Client: What is the target?

Consultant: A hexosaminidase from Runella, possibly just one domain of it.

Target sequence: MKKVCLYLWLSVASWGAALAQSTYPIVPKPAHLVPKNGHFIFPKTLLIAVTSTDPHLRHFAEEFAQTIGLVSGHDTRVFAGNFRVKEGINLVPGKDLKLGHKGYFLDISPQRIVITAEQPQGFAAGIHALKQLMPQAIMGAQRVQGVDWKIPCCYIEDQP

Client: My starting minibinder is: MEEDIEKLFPKILDEIEEDDEEFSEGEGWIVLLPNGDYLYVRRNDEDDDDDYTEYIFLYWSKKTGRTRRYRYRRRR

The two are predicted to dock like this:
């Protein structure tokens, strides 16, 4: 009786740790992560805005959009300029936020996702974190059927 | 179904400005409508009315190439 209860207790503790890790499986762990309720559910057409005229950032966003389209089958469209999208993913250059070379903010809400960075490496780090929150199929090279394309809501500040 | 698009403007603005989000100067917001058409909306910064904020909505149909411009005011 007592030995069986001990084994069950240890198994439950191991399960709890694994479940917490699987909700936000970002490696390395970001400096600050605040869980939020809900999910961003991929719309039929996923809009991606780059609030910039920088052609390098636009090209980076287009490659990201192409990857999503390839593996998920969602239609993707990119806008670049002094724009944001009400529903979709926004890459927004920051100013005077002291994020450094690789720093970013990542805000995931049910309506929209916002990545803020001051340098290209910050946007790359933010996209890398965002991909780790997506279904694992995003890391592959081909479409996978039956995937529930959604991202758990949270807020992240990081300076990797 | 374009005829009733103006009925959506208050809700669209509320959802854009959610969580104390505000229009930056000259910044537009893009909205994909359920029918696959677009709205673009910006605050009209040339408006000097203390009691009302004016917004410019531009409707764009990719399928037909039609555009339509709307002016919408609401109380601050």

Where does it sit?

Consultant: Its first strand pairs with the target's backbone at Asn82, Arg84 and Lys86. The target also offers a hydrophobic patch of Leu47, Phe79 and Phe83, and positive charges on Arg84, Lys86 and Arg112. All structures and binding effects here are model predictions, so experiments might disagree.

Client: Every mutation is in the binder and is judged against the template, the best design so far. Gly26 hydrogen-bonds through its backbone to the target's Asn82, and Tyr40 rests on the target's Phe83. Which way does binding move with Gly26 to Met and Tyr40 to His?

Consultant: Sharply downward, in the prediction. Met26 lies against the target's Arg84, while His40 hardly reaches Phe83. Lost loop flexibility or poorer hydrophobic cover could each be responsible.

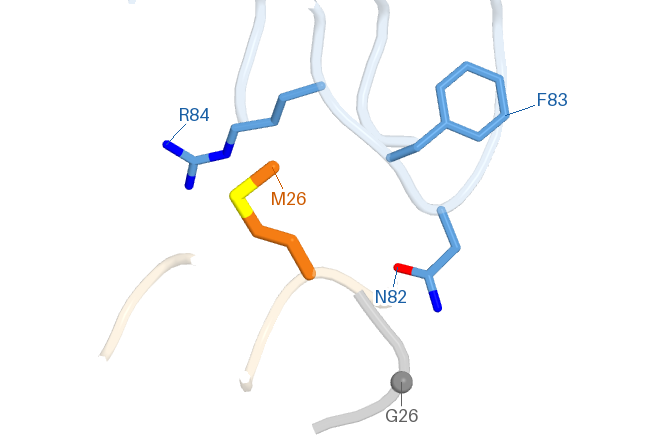
Gly26 to Met near target Asn82, Phe83 and Arg84, with the old binder overlaid on the new pose (old side chain gray, new orange, target residues blue). Throughout, dashed lines are the polar contacts of just the one model drawn; a bond that most other predictions lack is treated as absent in the text.

Client: Asp20, in a loop, has no lasting target contact. Does Asp20 to Phe improve affinity?

Consultant: Yes, predicted affinity improves, and this becomes the template. Phe20 makes no lasting contact either, but the binder's Phe23 now meets target Arg84 and its Ile30 meets target Val85. The benefit may be indirect, through a reshaped loop.

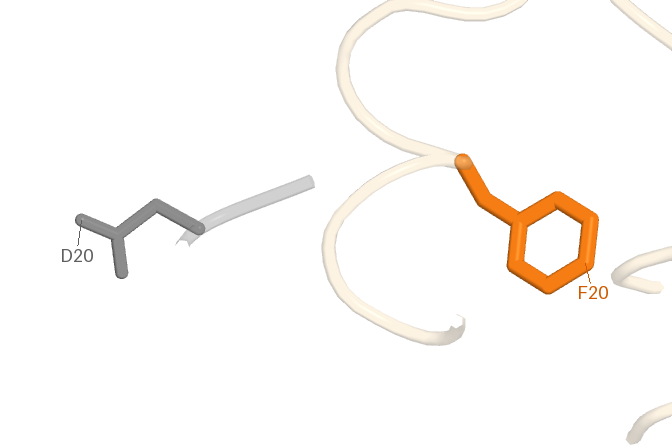
Asp20 to Phe, with the old binder overlaid on the new pose and no target residue close enough to show.

Client: Gly28 pairs with the backbone of target Asn82 and Arg84. Characterise the effect of Gly28 to Ile.

Consultant: Neutral: modelled binding is about the same, so the template stands. Ile28 keeps the pairing and adds contact with target Phe83, but neighbouring binder residues lose contacts with Asn82 and Arg84, perhaps cancelling the gain.

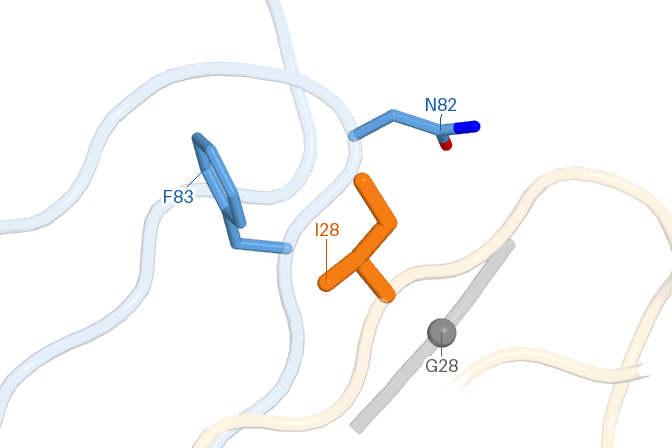
Gly28 to Ile beside target Asn82 and Phe83.

Client: Leu32 sits against target Thr45 and Leu47. Where does Leu32 to Lys take binding?

Consultant: Downward, as computed. Lys32 only grazes Thr45 and leaves Leu47. A charged tip probably suits this largely nonpolar spot less well than leucine does.

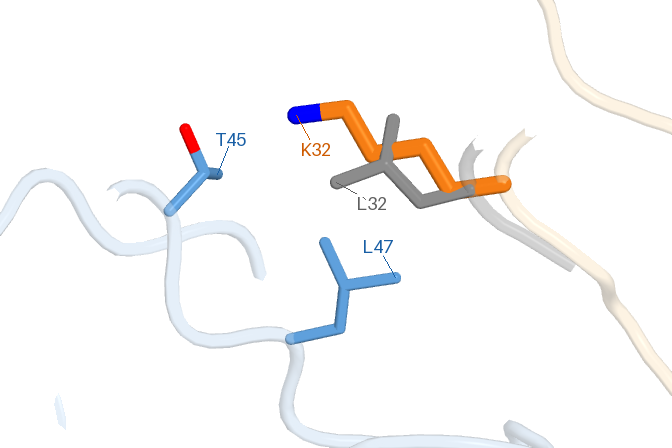
Leu32 to Lys beside target Thr45 and Leu47.

Client: Glu15 forms a salt bridge with target Lys86, and Trp29 spans target Arg84, Val85, Lys86 and Arg112. Do Glu15 to Asp and Trp29 to Asn raise affinity?

Consultant: No, predicted affinity drops. Asp15 touches Lys86 without the salt bridge. Asn29 hydrogen-bonds to the Lys86 backbone but leaves the other three residues. Both side chains are shorter, and either loss of reach could matter.

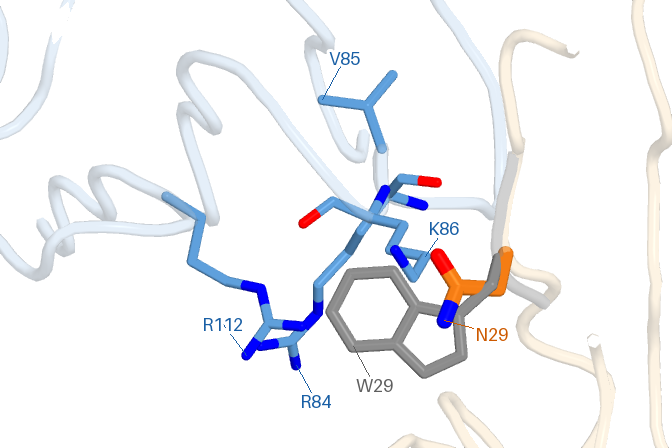
Trp29 to Asn among target Arg84, Val85, Lys86 and Arg112.

Client: Glu27 touches target Asn82 and bridges to Arg84, while Leu32 covers Thr45 and Leu47. How would you describe Glu27 to Val with Leu32 to Tyr?

Consultant: Very unfavourable: modelled binding suffers greatly. Both new residues keep the same neighbours, but valine cannot form the salt bridge. That loss or tyrosine's bulk may be the cause; this design cannot separate them.

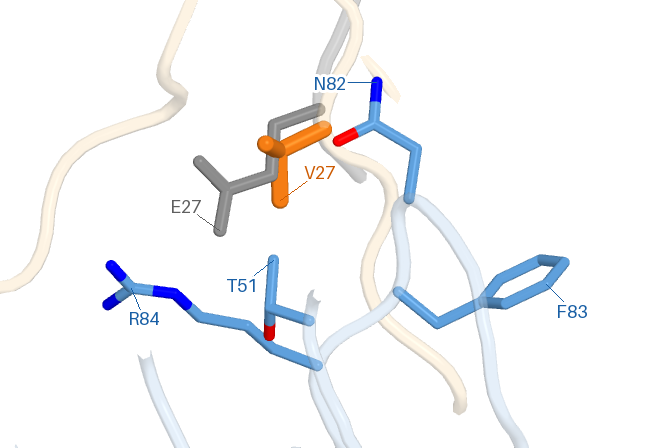
Glu27 to Val near target Thr51, Asn82, Phe83 and Arg84.

Client: Back to Trp29, lying across target Arg84, Val85, Lys86 and Arg112. Which direction does binding go with Trp29 to Lys?

Consultant: Far downward in the prediction, and the binder has no reliable placement, so new contacts are unknown. Presumably, trading a broad ring for a positive charge among three positive residues costs packing and adds repulsion.

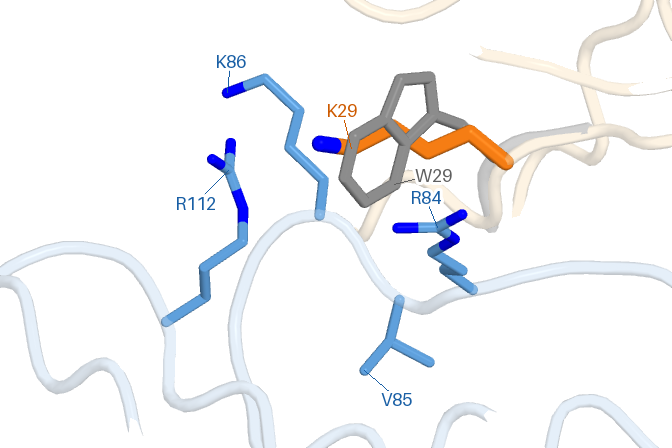
Trp29 to Lys, overlaid on the earlier design's pose, with target Arg84, Val85, Lys86 and Arg112.

Client: Tyr40 leans on target Phe83. Is affinity better with Tyr40 to Val?

Consultant: No, computed affinity falls. Val40 still touches Phe83, but the binder's Leu32 slips off target Leu47. A large aromatic side chain seems to fill this edge of the patch better.

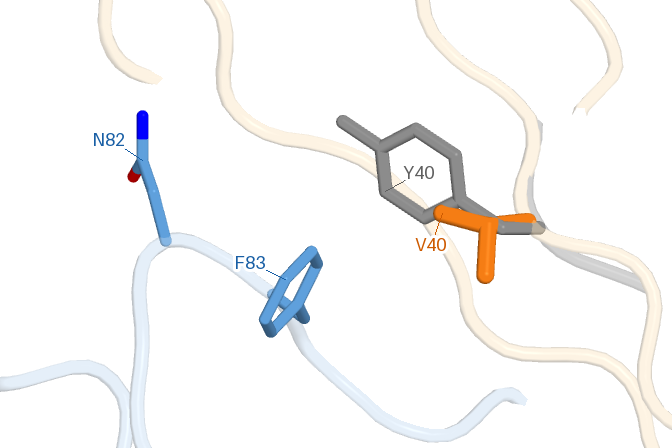
Tyr40 to Val near target Asn82 and Phe83.

Client: Tyr38 contacts target Leu47 and Phe79. What is the effect of Tyr38 to Phe?

Consultant: Neutral: predicted binding is essentially unaltered, and the template stays. Phe38 retains both contacts and also rests against target Arg77, suggesting that the hydroxyl contributes little.

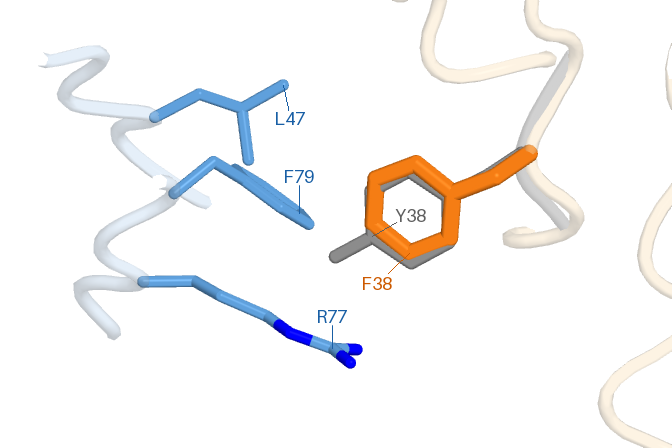
Tyr38 to Phe beside target Leu47, Arg77 and Phe79.

Client: With Gly28 paired to target Asn82 and Arg84, and Tyr38 on Leu47 and Phe79, how does binding move with Gly28 to Ile plus Tyr38 to Leu?

Consultant: Upward, in the model, and both mutations join Phe20 in the template. Ile28 keeps the pairing and meets target Phe83, while Leu38 only brushes Arg77 and Phe79. Ile28 alone is neutral, so Leu38 appears to help in its company, though the contacts do not show why.

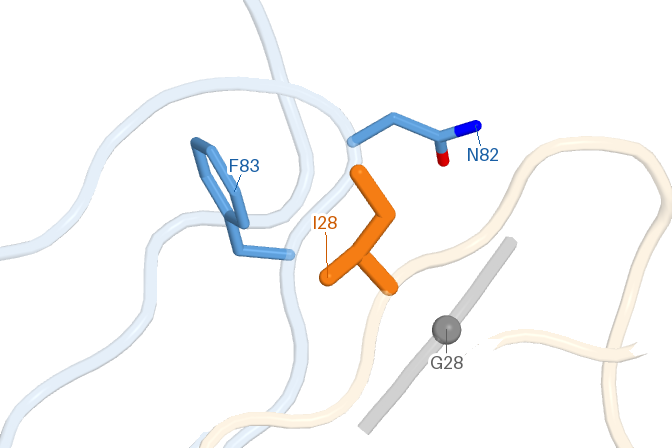
Gly28 to Ile next to target Asn82 and Phe83.

Client: Ile12, in the helix, just brushes target Lys86, and Glu21 has a salt bridge to Arg84. Do Ile12 to Leu and Glu21 to Asp improve affinity?

Consultant: No, predicted affinity drops steeply. Leu12 sits more fully against Lys86, but Asp21 holds no stable contact. Aspartate may be too short to reach Arg84, although Leu12 could share the blame.

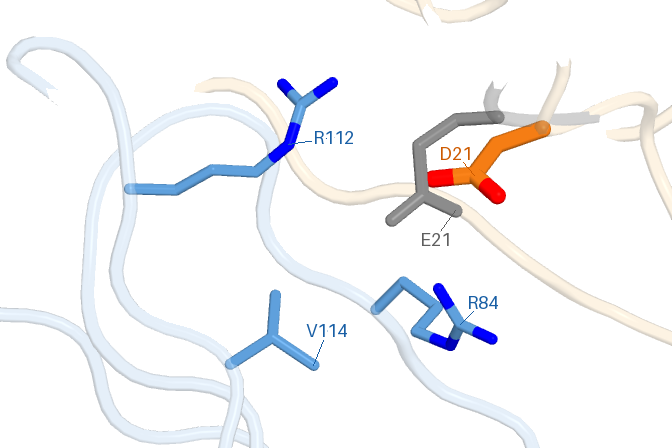
Glu21 to Asp with target Arg84, Arg112 and Val114.

Client: Ile28 pairs with the target backbone and touches Phe83; Trp29 covers Arg84 through Lys86, plus Arg112. Characterise Ile28 to Gln with Trp29 to Gln.

Consultant: Strongly unfavourable for computed binding, with no trustworthy bound arrangement. Making two adjacent residues polar probably strips the pairing strand of its hydrophobic support.

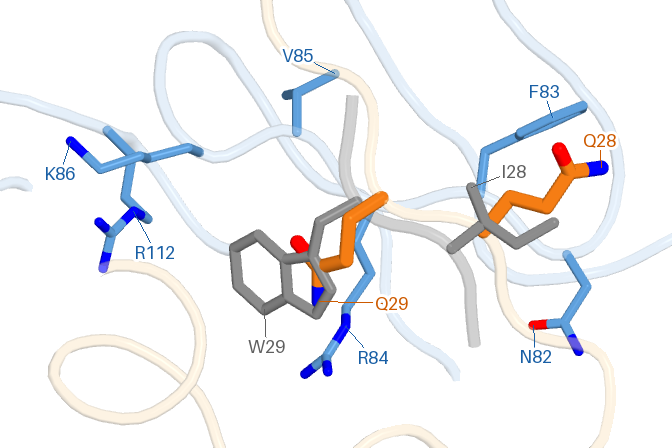
Ile28 to Gln and Trp29 to Gln along target Asn82 to Lys86, with Arg112.

Client: Glu21 bridges to target Arg84. Where does binding go with Glu21 to Gly alone?

Consultant: A long way down, as predicted. Gly21 loses touch with the target. New salt bridges, from the binder's Asp19 to Arg112 and Glu27 to Arg84, do not compensate. With the aspartate result, this suggests that glutamate's charge and reach both matter, though glycine may also loosen the loop.

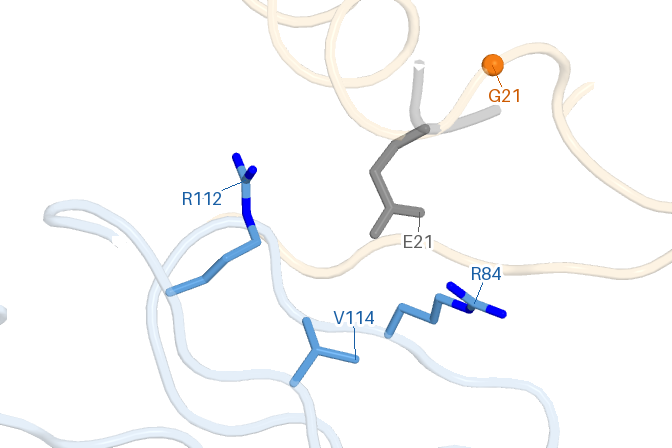
Glu21 to Gly with target Arg84, Arg112 and Val114.

Client: Glu27 now just rests on target Arg84, and Leu32 on Thr45 and Leu47. Does affinity rise with Glu27 to Asp and Leu32 to Lys?

Consultant: No, modelled affinity falls heavily. Asp27 gains a salt bridge to Arg84, and here Lys32 keeps both of leucine's partners. Lys32 is unfavourable alone too, so charge against the nonpolar patch is a plausible cause, though Asp27 may contribute.

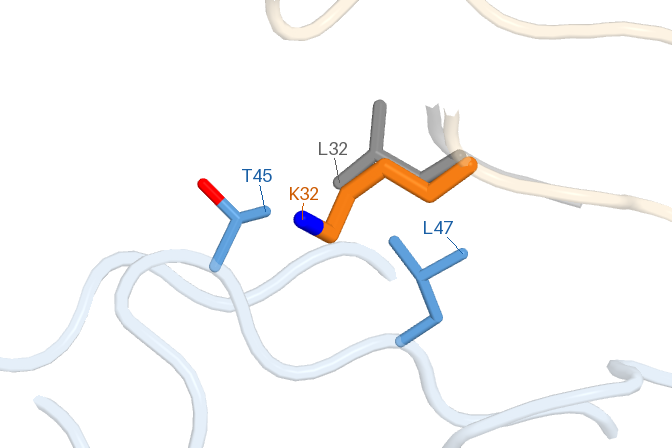
Leu32 to Lys next to target Thr45 and Leu47.

Client: Trp29 lies over target Arg84, Val85, Lys86 and Arg112, and Val31 against Lys86. What do Trp29 to Glu and Val31 to Asp do?

Consultant: Predicted binding suffers severely. Glu29 bridges to Arg84 and hydrogen-bonds to the Lys86 backbone but gives up Val85 and Arg112, while Asp31 scarcely meets Lys86. Opposite charge seems a poor substitute for packing against the long carbon chains of lysine and arginine.

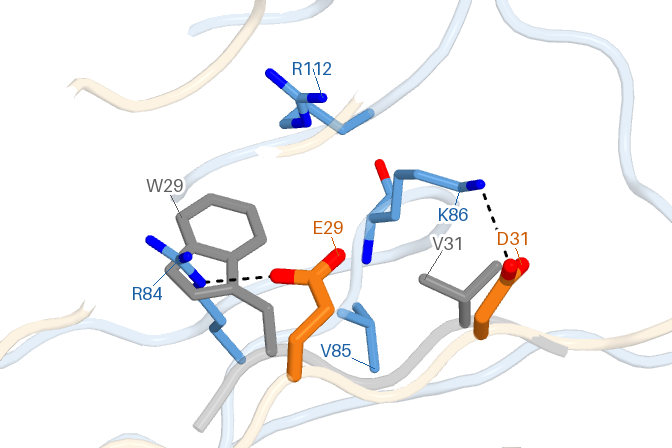
Trp29 to Glu and Val31 to Asp facing target Arg84, Val85, Lys86 and Arg112.

Client: Ile12 makes only glancing contact with target Lys86. Which way does Ile12 to Asp move binding?

Consultant: Steeply downward, in the prediction. Asp12 finds no steady partner, and the binder's Ile16 comes off Lys86. So small an original contact hardly explains this; Ile12 may help hold the binder's helix in place.

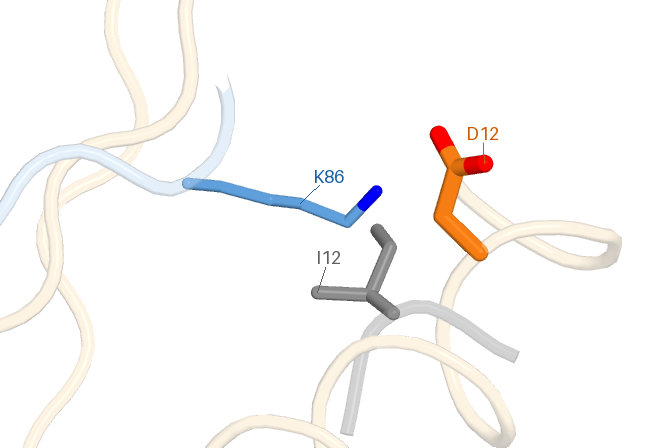
Ile12 to Asp near target Lys86.

Client: Glu21 bridges to target Arg84, and Glu27 lies against it. Do Glu21 to Gly and Glu27 to Ile improve affinity?

Consultant: No, computed affinity drops, though less than with Gly21 alone. The position 21 salt bridge is gone again, while Ile27 touches both Asn82 and Arg84, which may soften the loss.

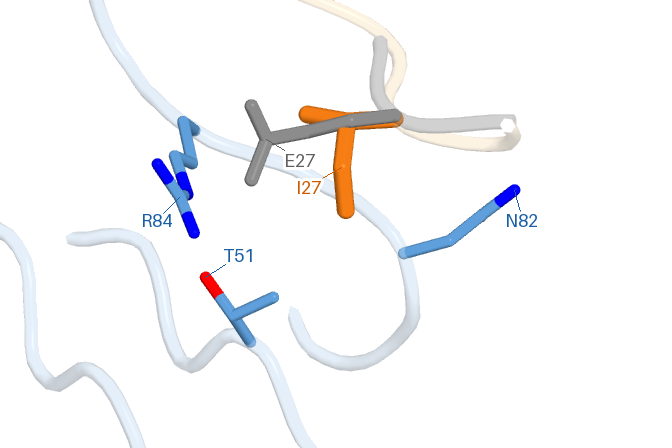
Glu27 to Ile near target Thr51, Asn82 and Arg84.

Client: Given Trp29 on target Arg84, Val85, Lys86 and Arg112, and Val31 on Lys86, characterise Trp29 to Met with Val31 to Ile.

Consultant: Neutral: predicted binding is about level, and the template is kept. Both new residues lie against Lys86, and the binder's Phe23 meets Arg84. Nonpolar cover for Lys86 may matter more than the tryptophan ring itself.

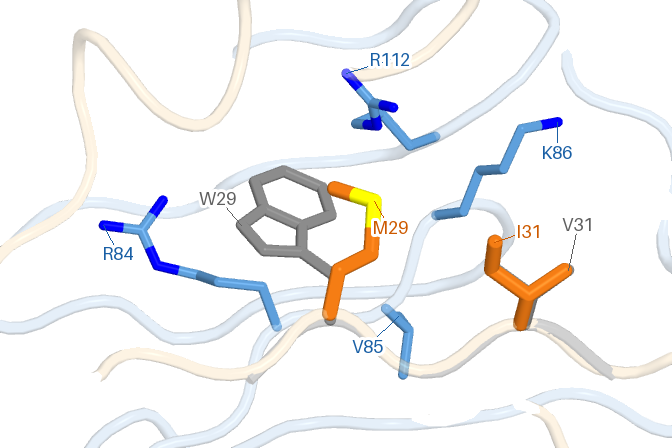
Trp29 to Met and Val31 to Ile facing target Arg84, Val85, Lys86 and Arg112.

Client: Which design is best overall?

Consultant: The one carrying Asp20 to Phe, Gly28 to Ile and Tyr38 to Leu. It is predicted to bind far better than the start, with a confidently modelled interface.

Final sequence: MEEDIEKLFPKILDEIEEDFEEFSEGEIWIVLLPNGDLLYVRRNDEDDDDDYTEYIFLYWSKKTGRTRRYRYRRRR

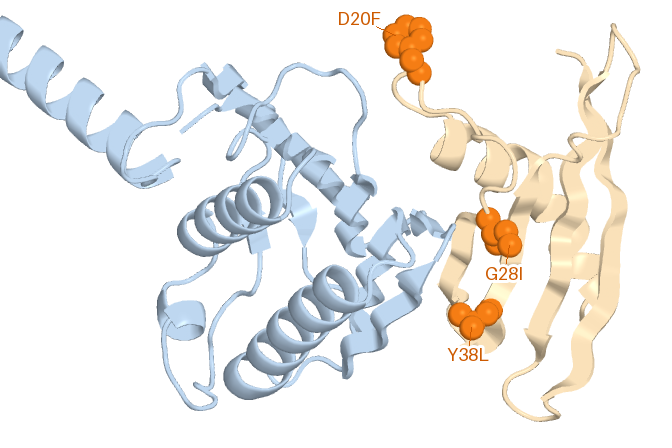
The whole complex, target pale blue and binder pale orange, with side chains that differ from the start as orange spheres.

Client: So what does this target want from a binder?

Consultant: The predictions favour a strand whose positions 28 and 30 pair with the backbone of target Asn82, Arg84 and Lys86. Its side chains do best nonpolar: Ile28 and Ile30 toward Phe83 and Phe79, Trp29 and Val31 (or Met and Ile together) over Lys86, and Leu32 on Thr45 and Leu47. Tyr40 suits Phe83, and Leu38 works alongside Ile28.

Around that strand, they favour long acidic side chains, Glu21 for target Arg84 and probably Glu15 for Lys86, with Ile12 and Phe20 as likely indirect support. They argue against charged or polar replacements at 29 and 32, aspartate at 12, shortening Glu21 and shrinking Tyr40. Above all, avoid trading hydrophobic packing for charge just because the site is positive.